# Mutational analysis of a minibinder for an Archangium SnoaL-like protein

The target is a SnoaL-like domain-containing protein from Archangium.

Target sequence: MAHPHEQLIRAVYTEFGRGNLAGVLALCSPDIRFRFRGDNVLSGEYDGAGLARIAMKLGQVAGPSLRMNIEGVLADDTRGVVFLRDTLTREDGGESYEVRLLHVYRIENGKLVSFDELPFDQNAFDEAFRAPGVPSTNEPVEPVHSIH

Starting binder sequence: MEEFLNEDEKKLMKILEKEVKKYLKNSGISERRVKQYIFEFVLAASLAKKDQYEKVKELLKDMIESSSSNKDFRKAFDIIFDRLKEIKEKKEK

All structures and binding changes described here are computational predictions, not experimental observations.

## 1. Phe4Gln, Arg33Met, Phe39Ile

The binder receives Phe4Gln, Arg33Met and Phe39Ile, and predicted binding declines. Phe4, in the N-terminal loop, lies against target Val104, Tyr105, Arg106 and Asp116 and forms a backbone hydrogen bond with Arg79. Gln4 keeps only the Val104 packing and hydrogen-bonds to Asp116. In helix 2, Met33 gives up a salt bridge to target Asp121, and Ile39 hardly reaches target Leu118. Lost aromatic packing may contribute to the decline.

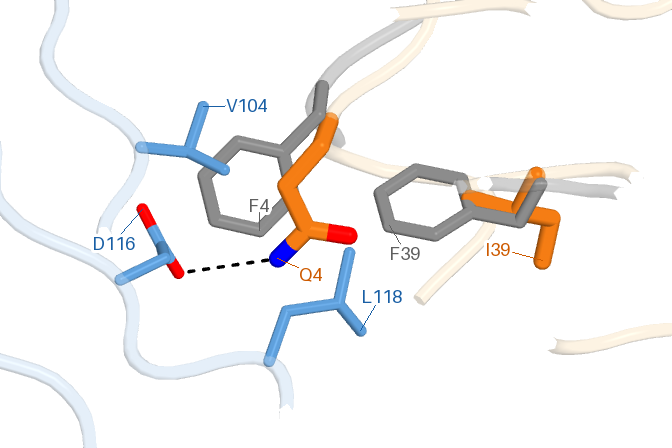
Phe4Gln and Phe39Ile near target Val104, Asp116 and Leu118, with the parent overlaid on the new pose (old side chains gray, new orange, target residues blue). Throughout, dashed lines are the polar contacts of just the one model drawn; the description keeps to bonds found in a majority of the models.

## 2. Glu3Arg, Arg33Asn, Lys49Thr

With Glu3Arg, Arg33Asn and Lys49Thr, predicted binding is essentially unchanged from the parent. Glu3 pairs with target Arg35 but sits near the like-charged Asp116. Arg3 reverses this arrangement, plausibly an even trade. Asn33 loses the salt bridge to target Asp121, and Thr49 loses a hydrogen bond to the target's Met1 backbone, suggesting that neither is essential.

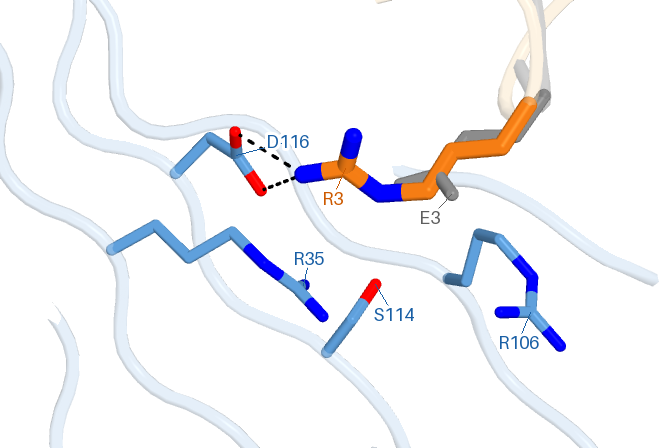
Glu3Arg beside target Arg35, Arg106 and Asp116.

## 3. Phe4Tyr, Tyr37His, Ser46Glu

For the Phe4Tyr, Tyr37His, Ser46Glu variant, the computed strength of binding grows. Tyr4 preserves the phenylalanine's contacts and, now carrying a hydroxyl, adds hydrogen bonds to target Ser114, Asp116 and the Val104 backbone. Binder Glu3 gains a salt bridge to target Arg106. His37 still rests on target Phe120 but loses the hydrogen bond to its backbone, while position 46 remains marginal. Tyr4 is a plausible, though unisolated, contributor. This variant becomes the parent.

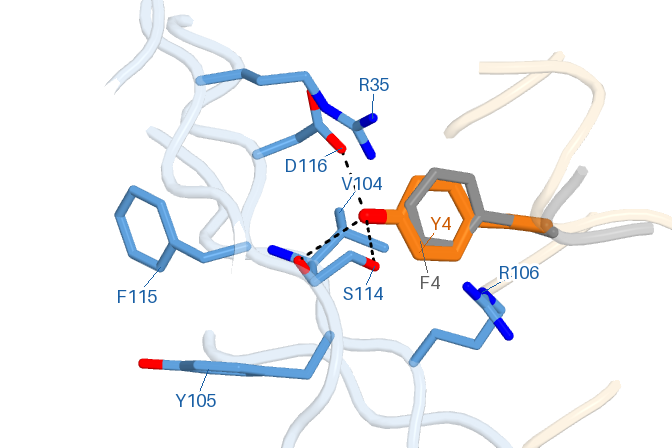
Phe4Tyr among target Val104, Tyr105, Arg106, Ser114 and Asp116.

## 4. Lys55Gly, Leu59Met, Ser67Thr

Helix 3 receives Lys55Gly, Leu59Met and Ser67Thr, and the predicted outcome is weaker binding. Leu59 touches target Glu71 and Phe83, whereas Met59 retains only Phe83. Gly55 loses a glancing contact with target Glu71 and may destabilize the helix. Thr67, like the serine, sits against target Phe120.

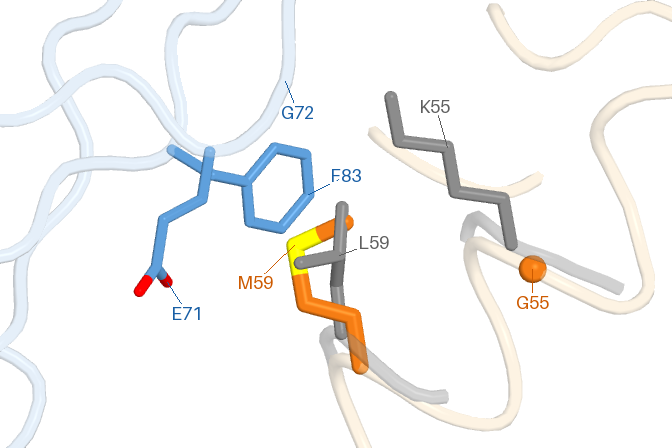
Leu59Met and Lys55Gly near target Glu71 and Phe83.

## 5. Glu40His, Leu47Arg, Leu60Ile

With Glu40His, Leu47Arg and Leu60Ile, predicted binding falls far below the parent's. The variant cannot be placed reliably on the target, so its contacts are unknown. In the parent, Glu40 meets target Leu102 and Phe120, Leu60 meets Phe83, and Leu47 nestles against Leu74–Asp76 and Arg79–Val81. A long, charged arginine probably suits that close-packed site poorly.

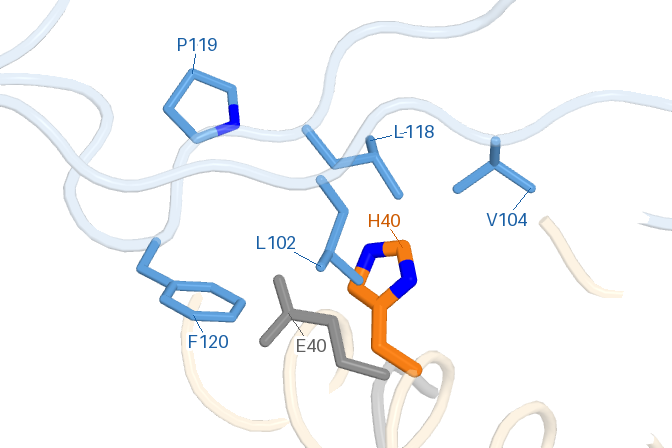
Glu40His near target Leu102 and Phe120, with the variant overlaid on the parent's pose.

## 6. Arg33Gln, Ala44Glu, Met63Ile

For the Arg33Gln, Ala44Glu, Met63Ile variant, modelled binding weakens sharply. Glu44 brings a carboxylate against target Phe83, which alanine only grazes. Ile63 keeps methionine's contacts with target Arg100 and Phe120 but loses Phe83. Position 33 is peripheral before and after. Charge against a hydrophobic surface is a possible cause, and new polar bonds from the binder to target Arg100 do not compensate.

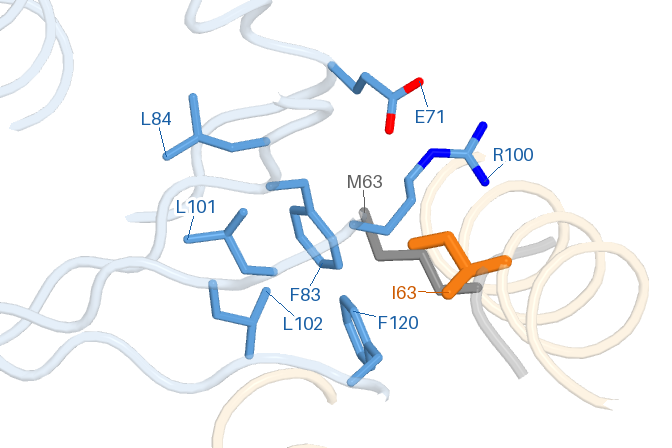
Met63Ile among target Phe83, Arg100 and Phe120.

## 7. Phe39Gly, Asp51Val, Gln52Lys

Introducing Phe39Gly, Asp51Val and Gln52Lys produces a large predicted decline. Gly39 abandons the packing against target Leu118 and may loosen helix 2, whose Gln36 and Glu40 lose contact with target Pro119 and Phe120, respectively. Val51 gives up only a marginal contact. Lys52 gains a salt bridge to target Glu6, apparently too little to offset the losses.

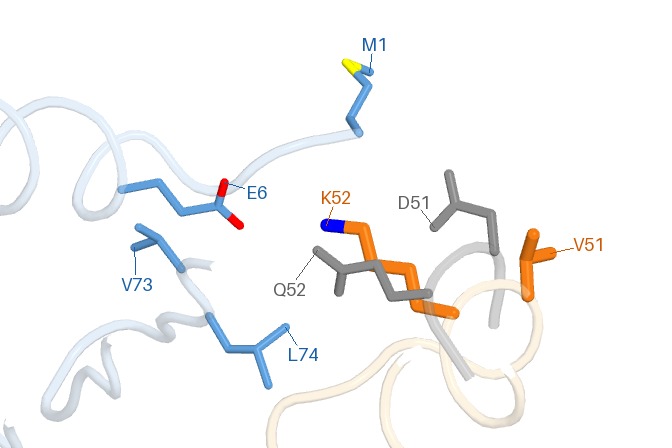
Gln52Lys and Asp51Val near target Met1, Glu6 and Leu74.

## 8. Val56Thr, Lys61Met, Ser67Ala

With Val56Thr, Lys61Met and Ser67Ala, predicted binding improves on the parent. Thr56 makes less contact with target Leu74 than valine, Ala67 leaves target Phe120, and position 61 stays off the interface. These contacts do not explain the gain. Elsewhere, binder Glu40, Lys49 and Asp62 pick up contacts with target Leu118, Ala75 and Arg100, respectively, while other packing is lost, suggesting a small repositioning. This variant becomes the parent.

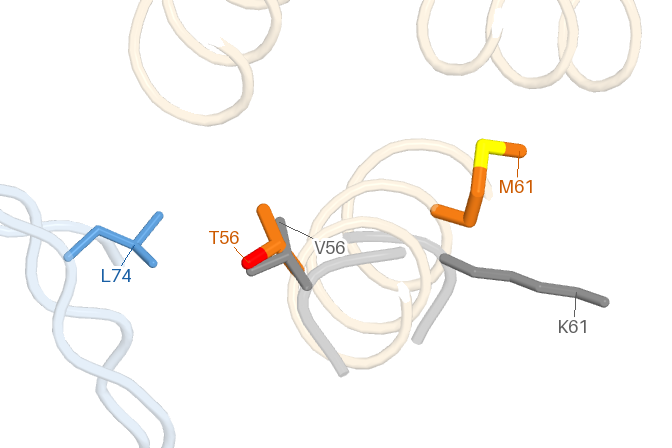
Val56Thr and Lys61Met, shown with target Leu74.

## 9. Glu40Leu, Asp51Glu, Asp72Glu

For the Glu40Leu, Asp51Glu, Asp72Glu variant, computed binding holds steady. Leu40 lies against target Leu102 and Leu118 just as glutamate does, so the charge appears unnecessary. Glu51 adds a hydrogen bond to the target's Met1 backbone, and position 72, in helix 4, makes no lasting contact.

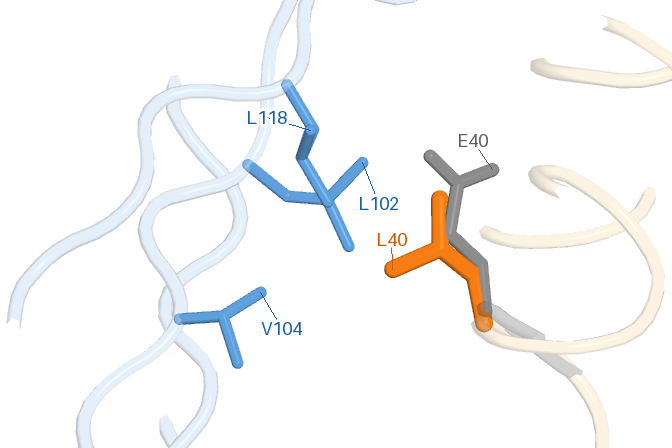
Glu40Leu against target Leu102 and Leu118.

## 10. Tyr4Val, Lys49Val, Asp62Asn

The binder receives Tyr4Val, Lys49Val and Asp62Asn, with no appreciable change in predicted binding. Val4 loses tyrosine's additional hydrogen bonds but keeps the backbone bond to target Arg79 and packing on Val104 and Arg106. Val49 releases target Ala75, and Asn62 releases target Arg100. A renewed salt bridge from binder Arg33 to target Asp121 may compensate, but a ring at position 4 seems dispensable here.

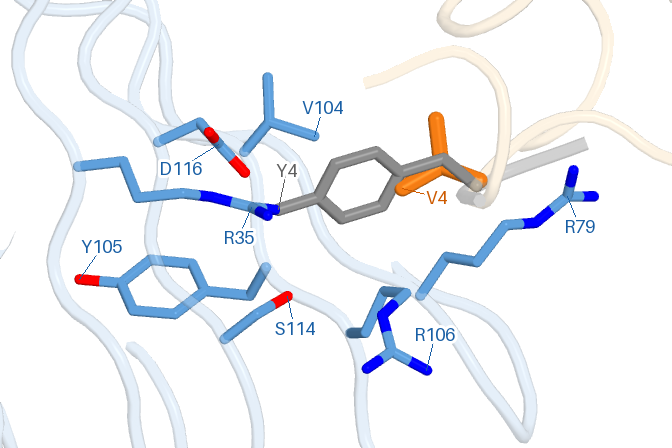
Tyr4Val near target Arg79, Val104 and Arg106.

## 11. Glu3Arg, Arg33Glu, Ser66Tyr

With Glu3Arg, Arg33Glu and Ser66Tyr, predicted binding roughly matches the parent's. Arg3 trades salt bridges with target Arg35 and Arg106 for pairing with Asp116. Glu33 loses a hydrogen bond to the target's Phe120 backbone, while the larger Tyr66 spreads over target Arg100, Phe120 and Asp121. Gains and losses may cancel.

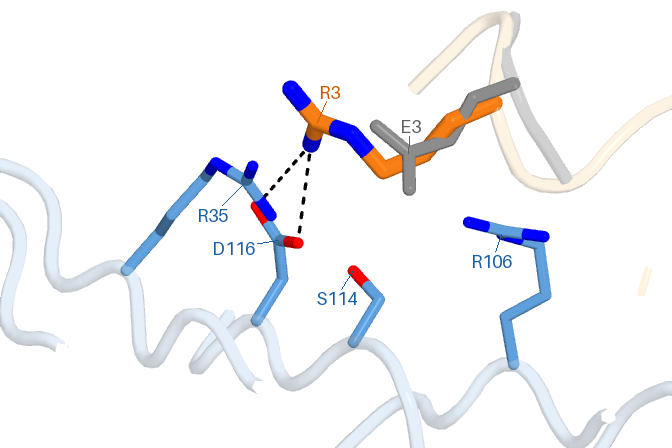
Glu3Arg among target Arg35, Arg106, Ser114 and Asp116.

## 12. Leu43Val, Ala48Lys, Lys55Arg

For the Leu43Val, Ala48Lys, Lys55Arg variant, modelled binding drops steeply, and no dependable pose emerges. In the parent, Leu43 rests on target Arg79 and Val81, Ala48 skirts Leu74, and Lys55 hydrogen-bonds to the Glu71 backbone. Valine may fit position 43 poorly, or lysine may crowd position 48.

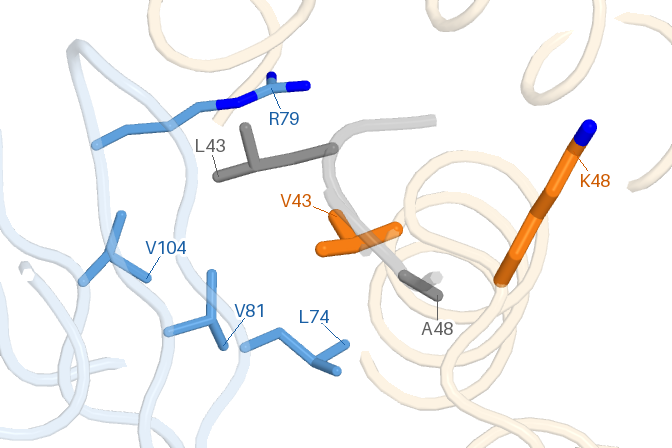
Leu43Val and Ala48Lys near target Leu74, Arg79 and Val81.

## 13. Leu43Tyr, Ala44Leu, Asp62Thr

Introducing Leu43Tyr, Ala44Leu and Asp62Thr causes a large predicted decline. Tyr43 keeps leucine's contacts, reaches target Val104 and hydrogen-bonds to the Gly80 and Tyr105 backbones. Leu44 presses on target Val81 and Phe83, while Thr62 loses the salt bridge to target Arg100, a loss tolerated in variant 10. The added contacts do not explain the decline, though the extra bulk may strain the fit of helix 2.

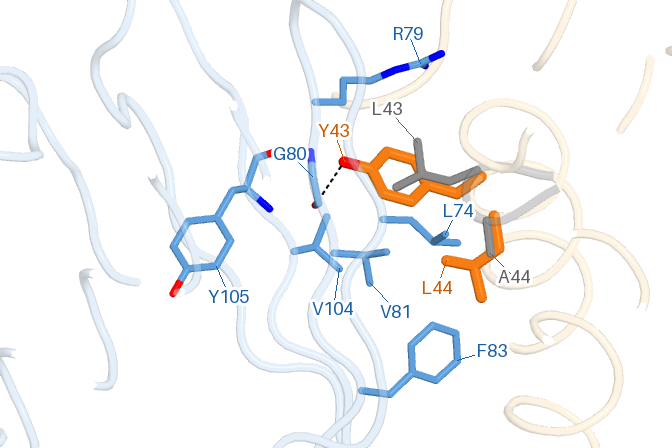
Leu43Tyr and Ala44Leu against target Val81, Phe83 and Val104.

## 14. Met1Leu, Asn6Gln, Gln52Tyr

With Met1Leu, Asn6Gln and Gln52Tyr, predicted binding is far weaker than the parent's. Binder Leu1 gains packing on target Arg37 and Leu118, and position 6 stays marginal. Tyr52 loses glutamine's hydrogen bond to target Glu6 and its contact with Leu74, while binder Lys49 releases target Ala75. Disruption around the start of helix 3 may be responsible.

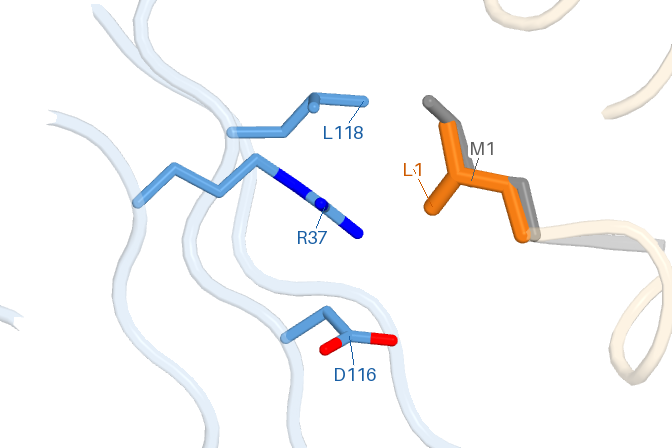
Binder Met1Leu near target Arg37 and Leu118.

## 15. Arg33Lys, Glu40Ser, Leu59Lys

For the Arg33Lys, Glu40Ser, Leu59Lys variant, the computed strength of binding persists. Lys59 preserves leucine's packing on target Glu71 and Phe83 and adds a salt bridge to Glu71, as suits a long chain with a charged tip. This may offset Ser40 withdrawing from target Leu102 and Leu118, and Lys33 losing the hydrogen bond to target Phe120.

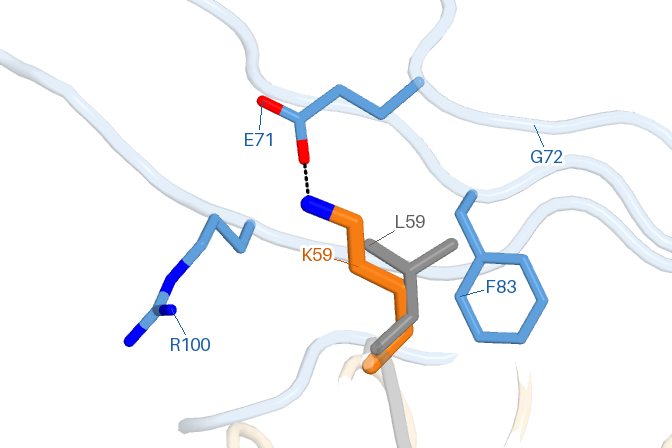
Leu59Lys beside target Glu71 and Phe83.

## 16. Leu47Arg, Leu60Ile, Asp62Met

The binder receives Leu47Arg, Leu60Ile and Asp62Met, and predicted binding declines sharply, with no reliable placement on the target. Met62 cannot form aspartate's salt bridge to target Arg100. The recurrence of Leu47Arg and Leu60Ile from variant 5 implicates that pair, presumably through disrupted packing around target Val81 and Phe83, without separating their effects.

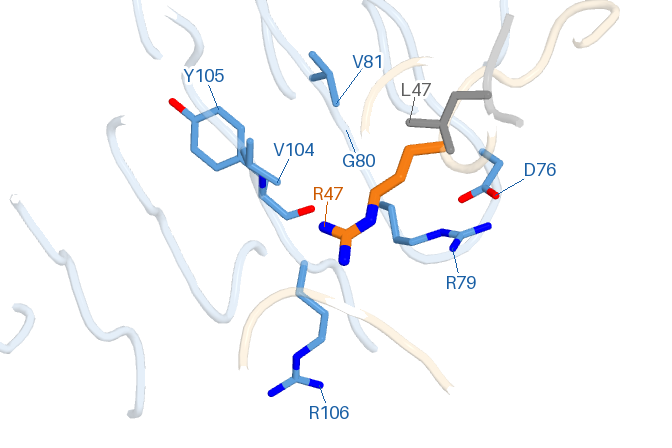
Leu47Arg near target Asp76, Arg79 and Val81, with the variant overlaid on the parent's pose.

## Final design and interface preferences

The best design is variant 8, which carries Phe4Tyr, Tyr37His, Ser46Glu, Val56Thr, Lys61Met and Ser67Ala. It is predicted to bind far better than the starting binder, with a confidently modelled interface.

Final sequence: MEEYLNEDEKKLMKILEKEVKKYLKNSGISERRVKQHIFEFVLAAELAKKDQYEKTKELLMDMIESASSNKDFRKAFDIIFDRLKEIKEKKEK

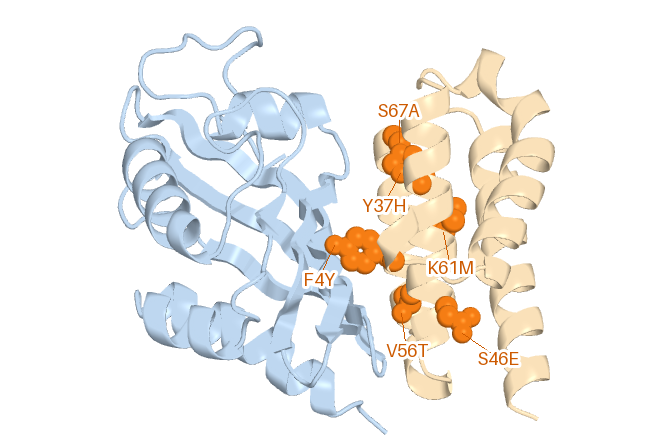
The final complex, with the target pale blue, the binder pale orange and mutated side chains as orange spheres.

The predictions favor a closely fitted hydrophobic center: binder Leu43 and Leu47 against the target's Leu74–Val81 region, Leu60 on Phe83, Phe39 on Leu118 and Met63 on Phe120, with a small residue at position 44. Binder position 4 appears to suit a side chain that packs on target Val104 and Arg106, whether tyrosine or valine. At position 59, leucine or lysine spans target Glu71 and Phe83, and Gln52 is worth retaining beside target Glu6 and Leu74. Binder positions 3, 33, 40 and 62 tolerate varied chemistry.

Because mutations are always combined, individual assignments remain inferences. The predictions nevertheless argue against resizing Leu43, enlarging Ala44, pairing Leu47Arg with Leu60Ile, and placing glycine in the interface helices. Additional contacts alone do not reliably improve predicted binding.